The target is a YkgJ family cysteine cluster protein from Eubacteriales.

Target sequence: MDSKQWRKIYKKVYRIIGNKTPLYGDCGLLCQRACCQGDSDDGMLLFPGEEVIFMNKPVSPYFSLSPVSVGKGVKGVFAVCDGTCNRKHRPLACRIFPYLPILDHNQSVEIIKDPRATICPLIHLENEDAHGVMDPTFIDSLYEAFDYLVRFEGVSEFLEAVYHNAKEVKVVRDLFLNNNK

Starting binder, a minibinder of 74 residues: SELIDKILELMRYPPQSPKGRKIIREILEILEEEEGEVEEEIESASGEERARLEELRDRFERAKKILRRLLSNQ

The predicted pose of the binder on its target:
Amino acid sequence: MDSKQWRKIYKKVYRIIGNKTPLYGDCGLLCQRACCQGDSDDGMLLFPGEEVIFMNKPVSPYFSLSPVSVGKGVKGVFAVCDGTCNRKHRPLACRIFPYLPILDHNQSVEIIKDPRATICPLIHLENEDAHGVMDPTFIDSLYEAFDYLVRFEGVSEFLEAVYHNAKEVKVVRDLFLNNNK
Amino acid sequence: SELIDKILELMRYPPQSPKGRKIIREILEILEEEEGEVEEEIESASGEERARLEELRDRFERAKKILRRLLSNQ
Repeated sequence: MDSKQWRKIYKKVYRIIGNKTPLYGDCGLLCQRACCQGDSDDGMLLFPGEEVIFMNKPVSPYFSLSPVSVGKGVKGVFAVCDGTCNRKHRPLACRIFPYLPILDHNQSVEIIKDPRATICPLIHLENEDAHGVMDPTFIDSLYEAFDYLVRFEGVSEFLEAVYHNAKEVKVVRDLFLNNNK
Repeated sequence: SELIDKILELMRYPPQSPKGRKIIREILEILEEEEGEVEEEIESASGEERARLEELRDRFERAKKILRRLLSNQ
């Protein structure tokens, strides 16, 4: 896959999600603030090929990119935002927060809550019935976007590696925290 | 406890991130210290008390194995 192909893919992925947010009103502010809270130690993983969006473009001054291993031979790019990027320059991981795409046992896309969202003070708001607060078209757009994206080189392996790491951390948590249902 | 607090803190970050890796190293240090204390207690324990301590040691070992694996995925 070359840079032109990846740019075309992510242009479509970003368009599918558009300006939708996971919740109406105040949640949109909270999601944007969480995505923009970066320092030298904080950041997000870019999806496979996404780094081409942040190179040779006016957006590159807003992000520091570094290579990382995601595990099991899967390589990734870690992006740190300086906290000043505008909404249209957000990486995909920032746009989909607080959700995470995974592959189920049938290799189909499933959208789950990011572990960070379950720990954050917003857990109490998410535990309330989200009637009128949750935007169901946002979730639908994530399914459409990732059903498309998963077809491309390295994406399935990336989703599996990220989810594997999240599950491993959860196992460590469960070894020491009783009463986890 | 310090161990539980650090594990909950780890949940907030990708484990492959610089912050996540730092927290993993801190947890590993705590686990090594706590396991050493459990090993000393095992030496003077018997019966069900010893079995319970050995189960706790096994949990420490499983946690360390997982965390070391996460760090080595570079």

The structures, contacts and outcomes described here were all computed; none was measured.

The first step joined two mutations on the binder's third helix, Phe60Ile/Ala63Val. In the starting design, Phe60 and Ala63 both lay against Phe176, an aromatic residue on a helix of the target. The double mutant scored far below the starting design, which therefore remained the running best. No reliable binding pose was predicted for it, so its new contacts cannot be read. Replacing an aromatic ring with a smaller aliphatic chain may have weakened the contact with Phe176, but the two mutations were not separated and neither can be blamed alone.

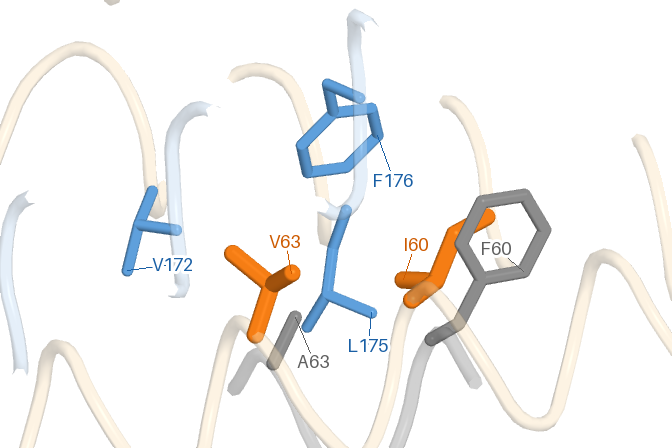
Close-up of Phe60Ile/Ala63Val, with the old side chains in gray, the new ones in orange and the target's Val172, Leu175 and Phe176 in blue. Throughout, dashed lines are the polar contacts of just the one model drawn; the text counts only contacts that most of the models share.

The next step was Arg62Glu/Gln74Asn. Binder Arg62, on helix 3, rested against the target's Leu175, while Gln74, at the C-terminal end, made only slight contact with the target's Ser69. Predicted affinity was essentially unchanged, and the mutations were not carried forward. Glu62 still contacted Leu175, and Asn74 gained a hydrogen bond between its backbone and that of the target's Lys72. The reversal of charge at position 62 was apparently tolerated because Leu175 offers a nonpolar surface and no charge to pair with, although the pair was tested only together.

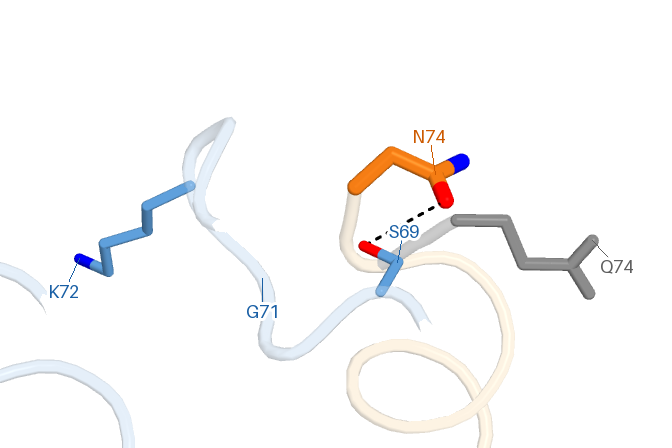
Close-up of Gln74Asn, with the old binder laid onto the new pose and the target's Ser69, Gly71 and Lys72 shown.

Leu56Tyr followed, again on the starting design. Leu56 is on helix 3 but had no lasting contact with the target. The mutant scored level with the running best, which was kept. Tyr56 did not reach the target either, so the lack of any clear effect is consistent with a position outside the interface.

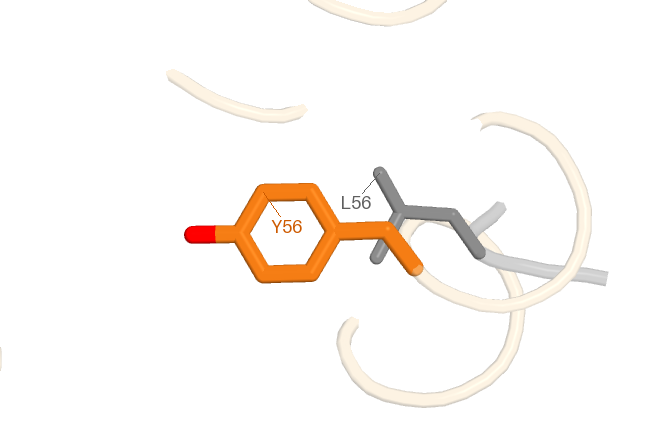
Close-up of Leu56Tyr, where no target residue is close enough to be drawn.

Arg59Lys tested another helix 3 position. The side chain of Arg59 hydrogen-bonded to the backbone of the target's Leu175 and also lay against that residue. Predicted affinity neither rose nor fell appreciably, and Arg59 stayed. Lys59 contacted Phe176 instead of Leu175, and the hydrogen bond was gone. Elsewhere, binder Lys19 lost its contact with the target's Asp41, and binder Leu31 lost its contact with Phe176. Contact with a neighboring nonpolar residue may have made up for part of what was lost.

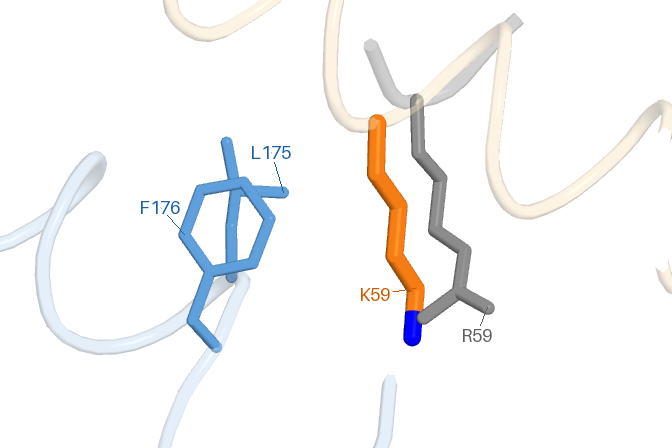
Close-up of Arg59Lys beside the target's Leu175 and Phe176.

Arg12Phe placed an aromatic residue near the end of helix 1, where Arg12 had made only a glancing contact with the target's Ile119. The mutant scored below the running best and was dropped. Phe12 did settle against Ile119, a seemingly reasonable pairing of nonpolar side chains, so the contacts do not explain the decrease.

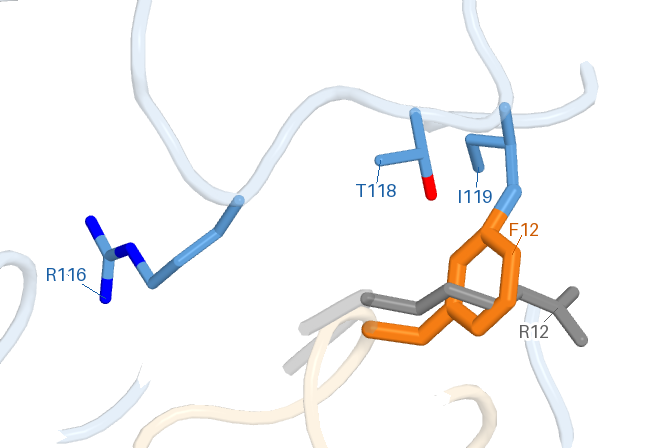
Close-up of Arg12Phe, with the target's Arg116, Thr118 and Ile119 shown.

Leu31Arg/Ile66Val changed two helices at once. Leu31, on helix 2, touched the target's Phe176; Ile66, on helix 3, touched Glu168, Val171 and Val172. Predicted affinity decreased sharply, and neither mutation was kept. With no reliable pose for the double mutant, its contacts are unknown. A charged side chain facing Phe176 is a plausible source of trouble, but the step does not separate Leu31Arg from Ile66Val.

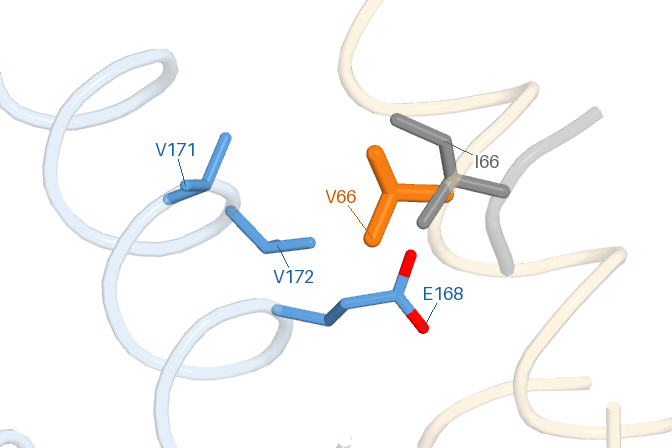
Close-up of Ile66Val, with the target's Glu168, Val171 and Val172 shown.

Gln16Glu was made in the loop between helices 1 and 2. Gln16 had only loose contact with the target's Leu45, Ser69, Val70 and Asn165. The mutant scored above the running best and replaced it, so the following steps carried Glu16. The new side chain hydrogen-bonded to Asn165 and lay against it. A carboxylate suits a polar amide such as that of Asn165, and this more definite contact probably contributed to the predicted gain.

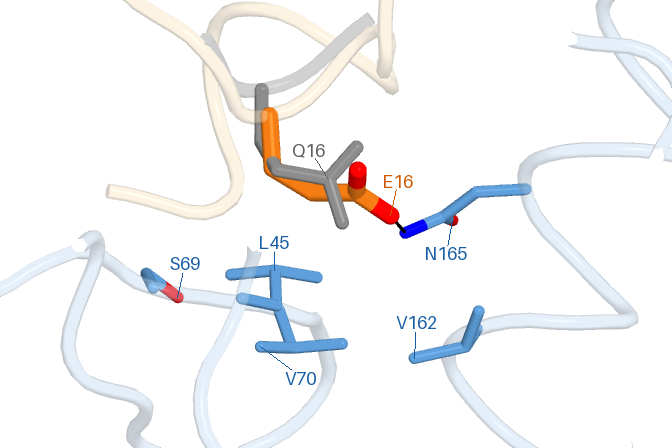
Close-up of Gln16Glu, with the target's Leu45, Ser69, Val70, Val162 and Asn165 shown.

Leu67Val shortened a helix 3 side chain that lay against the target's Val172. The outcome was about even with the running best, which did not change. Val67 kept only a marginal contact with Val172, while binder Leu70 picked up one with Glu168. The replacement is smaller but still nonpolar, which may be why the predicted cost was negligible.

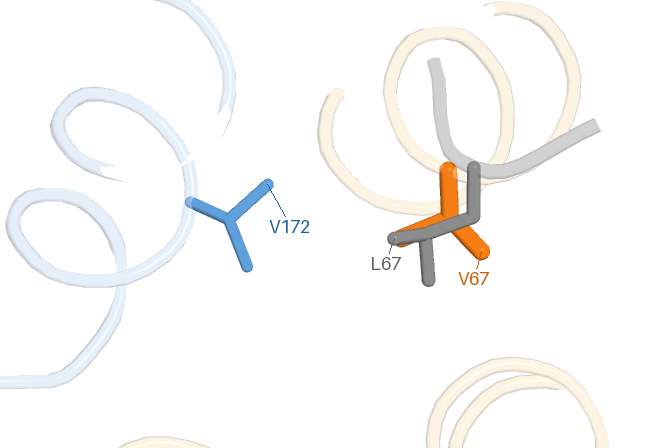
Close-up of Leu67Val beside the target's Val172.

Glu16Asp returned to the loop position that now held glutamate, with its hydrogen bond to Asn165. Predicted affinity fell by a wide margin, and Glu16 was retained. Asp16 contacted the target's Ser69 and no longer reached Asn165; binder Leu8 also lost its contact with Leu177. Aspartate carries the same charge on a shorter side chain, so length as well as charge seems to matter here.

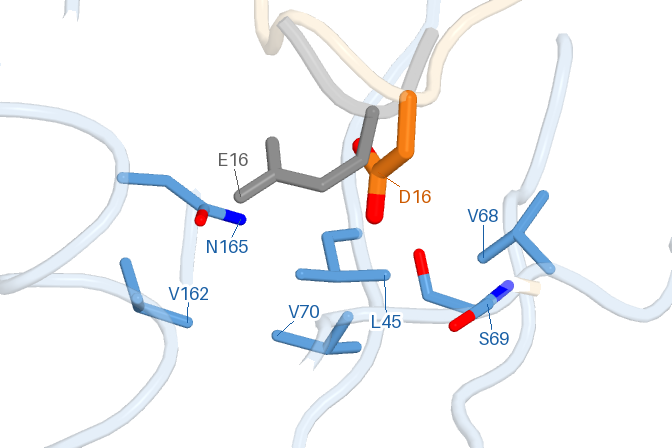
Close-up of Glu16Asp, with the target's Leu45, Val68, Ser69, Val70, Val162 and Asn165 shown.

Glu32Asp, on helix 2, altered a residue with no lasting contact with the target. The mutant was on a par with the running best and was not adopted. Asp32 made no lasting contact either. With the charge preserved away from the interface, little change would be expected.

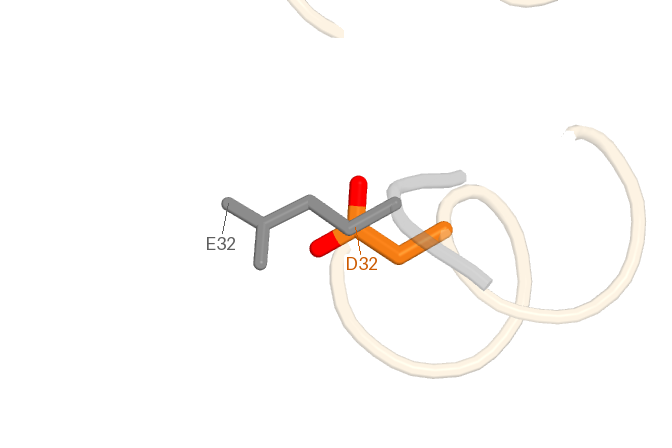
Close-up of Glu32Asp, where no target residue is close enough to be drawn.

Ser17Gly removed the side chain of the loop residue next to Glu16. Ser17 had rested against the target's Phe78. The mutant scored above the running best and became the new one, carrying both Glu16 and Gly17. Yet Gly17 only grazed Phe78, and Glu16 no longer lay against Asn165. The contacts therefore do not account for the increase; glycine's greater backbone freedom, useful in a loop, is one possible reason.

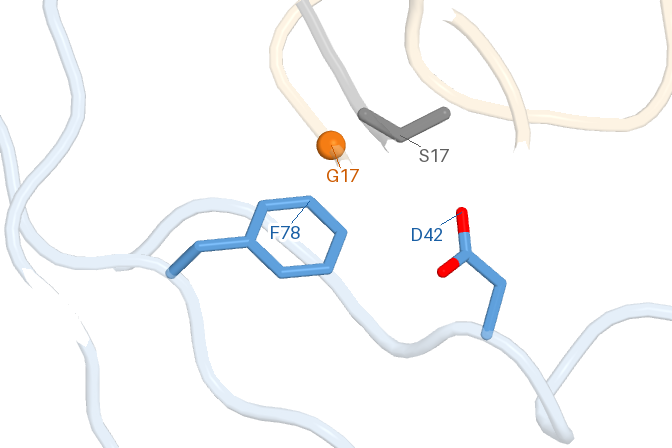
Close-up of Ser17Gly, with the target's Asp42 and Phe78 shown.

Leu8Asp introduced a negative charge on helix 1, where Leu8 touched the target's Leu177. Predicted affinity held steady, and Leu8 stayed in the running best. Asp8 formed a salt bridge with the target's Arg173, and binder Arg69 gained a hydrogen bond to Asn165. Opposite charges attract, so the new pairing may have offset the lost nonpolar contact.

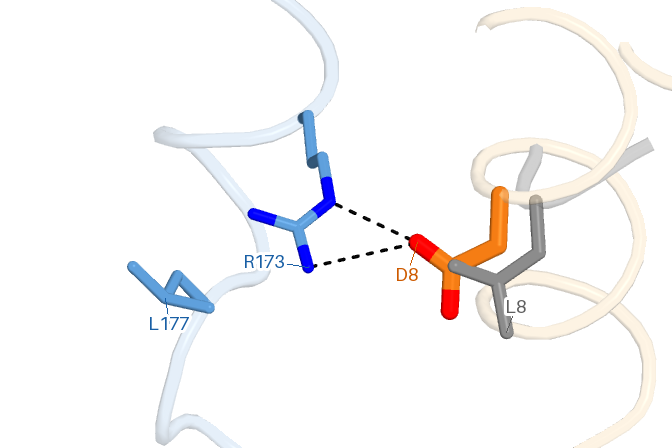
Close-up of Leu8Asp, with the target's Arg173 and Leu177 shown.

Pro15Lys/Leu56Tyr combined a loop mutation with the helix 3 change already examined alone. Pro15 had touched the target's Val169, and Leu56 had no lasting contact. The double mutant scored above the running best, and both mutations were carried forward. Neither Lys15 nor Tyr56 held a lasting contact with the target. The gains lay at binder Met11, whose backbone now hydrogen-bonded to the backbones of Ala117 and Thr118 and also to the Thr118 side chain. Against that, Ile7 lost Val172, Pro14 lost Phe78 and Glu16 lost Val70. Leu56Tyr had made no clear difference on the starting design, which points toward Pro15Lys, but that mutation was not tested alone.

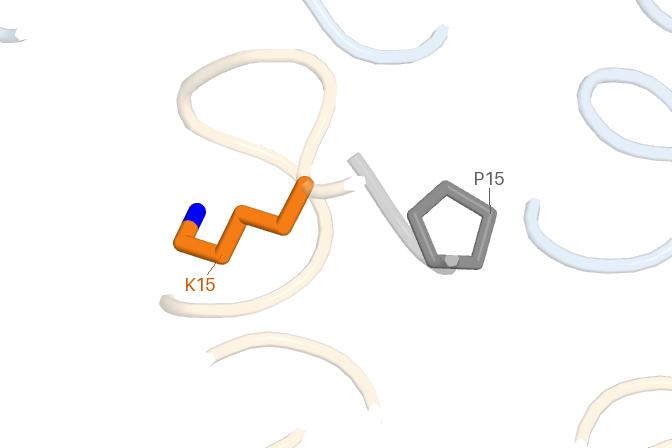
Close-up of Pro15Lys, with the old binder laid onto the new pose and no target residue close enough to be drawn.

Ile4Met/Leu70Ala altered helices 1 and 3. Ile4 contacted the target's Leu177, and Leu70 contacted Asn165. Predicted affinity decreased greatly, and the running best was left as it was. Met4 touched both Phe176 and Leu177, but Ala70 had no lasting contact. Binder Leu8 exchanged Leu177 for Arg173, and Met11 lost its backbone pairing with Ala117 and Thr118, while Ile7 gained Val172 and Pro14 gained Phe78. Alanine's small side chain probably could not replace leucine's reach, though this step alone cannot divide the loss between the two mutations.

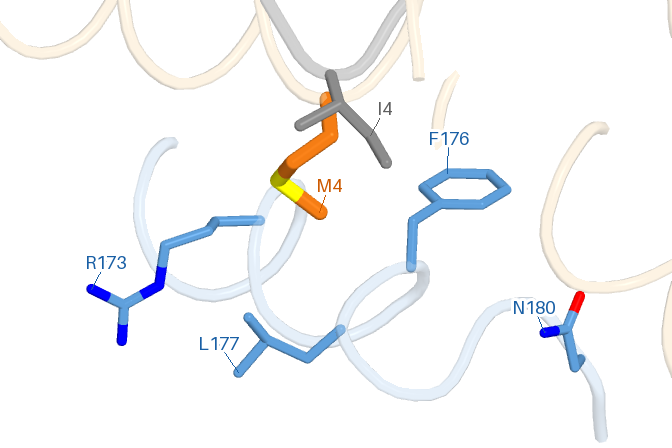
Close-up of Ile4Met, with the target's Arg173, Phe176, Leu177 and Asn180 shown.

Arg59Val revisited helix 3. In the running best, Arg59 lay against the target's Leu175 and Phe176. The substitution left the score much the same and was not carried forward. Val59 touched the same two residues, and the only listed loss was between binder Glu16 and Phe78. With nonpolar neighbors on the target, a nonpolar side chain could plausibly stand in for arginine.

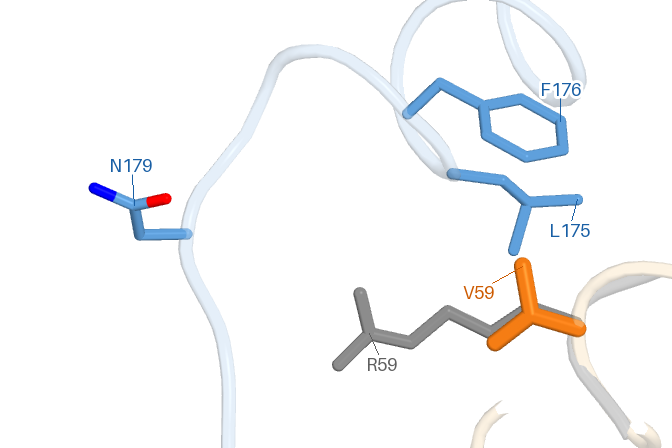
Close-up of Arg59Val, with the target's Leu175, Phe176 and Asn179 shown.

Ile4Met was then tried by itself, on the same running best as the earlier pair. Ile4 again began in contact with Leu177. The single mutant scored below the running best, and isoleucine was kept. Met4 reached Phe176 as well as Leu177, Ile7 gained Val172, Met11 gained Arg116 and Pro14 gained Phe78; however, Leu8 lost Leu177 and Met11 lost its backbone pairing with Ala117 and Thr118. Those losses may outweigh the added contacts. Since the pair had fallen further, Leu70Ala probably carried a predicted cost of its own.

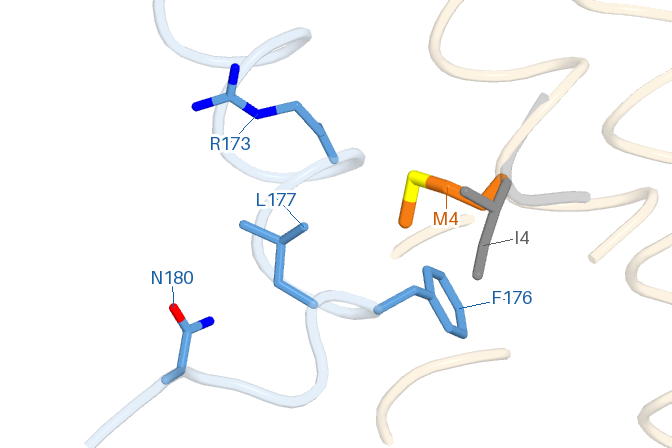
Close-up of Ile4Met alone, with the target's Arg173, Phe176, Leu177 and Asn180 shown.

Ile66Arg put a positive charge on helix 3, where Ile66 touched the target's Glu168, Val171 and Val172. Predicted affinity decreased, and Ile66 remained. Arg66 formed a salt bridge with Glu168 and still touched both valines. Ile7, Leu8 and Pro14 gained contacts with Val172, Arg173 and Phe78 respectively, but Ile4 and Leu8 both lost Leu177, and Met11 lost its backbone bond with Ala117. A charged group beside two valines may be poorly suited, even with Glu168 nearby.

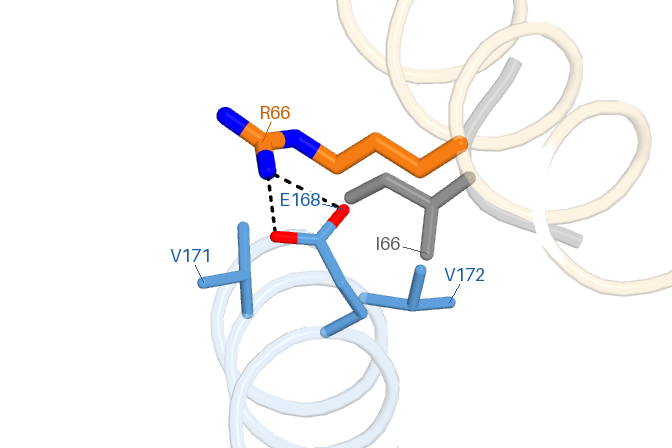
Close-up of Ile66Arg, with the target's Glu168, Val171 and Val172 shown.

Arg12Lys exchanged one positive residue for another. In the running best, Arg12 lay against the target's Ile119, and its backbone hydrogen-bonded with those of Thr118 and Ile119. The mutant scored below the running best, which was retained. Lys12 had no lasting contact, and Met11 lost its hydrogen bonds to Ala117 and Thr118. Pro14 gained Phe78, Lys15 gained Asn165 and Glu16 regained its hydrogen bond to Asn165, evidently without compensating. Positive charge alone thus seems insufficient at this position.

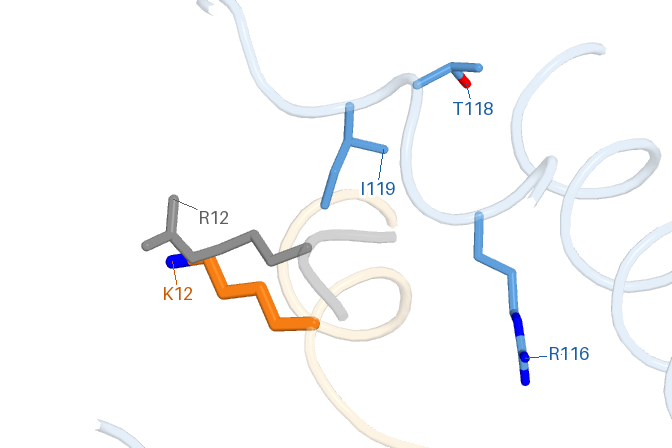
Close-up of Arg12Lys, with the target's Arg116, Thr118 and Ile119 shown.

The best design overall carried Pro15Lys, Gln16Glu, Ser17Gly and Leu56Tyr, and its predicted affinity was far above that of the starting design.

Final binder: SELIDKILELMRYPKEGPKGRKIIREILEILEEEEGEVEEEIESASGEERARLEEYRDRFERAKKILRRLLSNQ

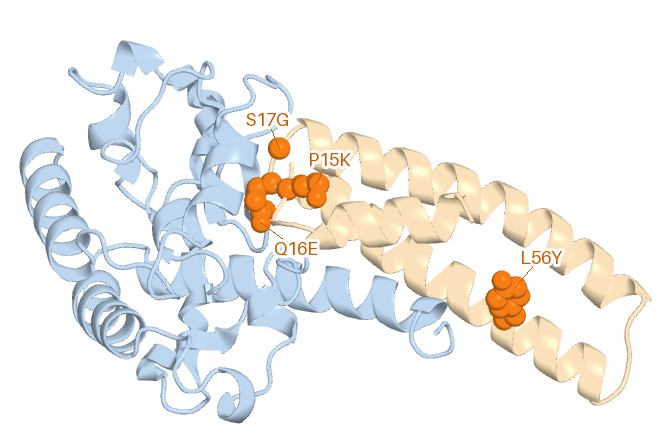
The whole final complex, with the target in pale blue, the binder in pale orange and the side chains that differ from the start as orange spheres.

For this target, the predictions favor a largely nonpolar surface on helices 1 and 3 against the target helix that includes Val169, Val172, Phe176 and Leu177. Isoleucine was favored over methionine at position 4, and over arginine at position 66. Phe60, Ala63, Leu31 and Leu70 also belong to this surface, but they were changed only in pairs, so their individual needs are less certain. Position 67 accepted valine, position 59 accepted lysine or valine, and position 8 accepted aspartate, which could pair with Arg173.

The loop after helix 1 calls for more specific choices. Glutamate was favored at position 16 over both glutamine and the shorter aspartate; in the final model it forms a salt bridge with Arg116 rather than the earlier hydrogen bond to Asn165. Glycine was favored at position 17, and lysine at 15 is promising but was tested only alongside Leu56Tyr. Arginine is the safer choice at position 12, where phenylalanine and lysine both scored lower. The final model also pairs Lys19 with Asp42 and Arg69 with Glu168, and Asn73 hydrogen-bonds around Ser69, Val70 and Asn165; none of these three binder residues was varied.

The predictions advise against shortening Glu16, and against assuming that an added contact or salt bridge will pay for itself: Arg12Phe, Ile4Met and Ile66Arg all gained contacts and still scored lower.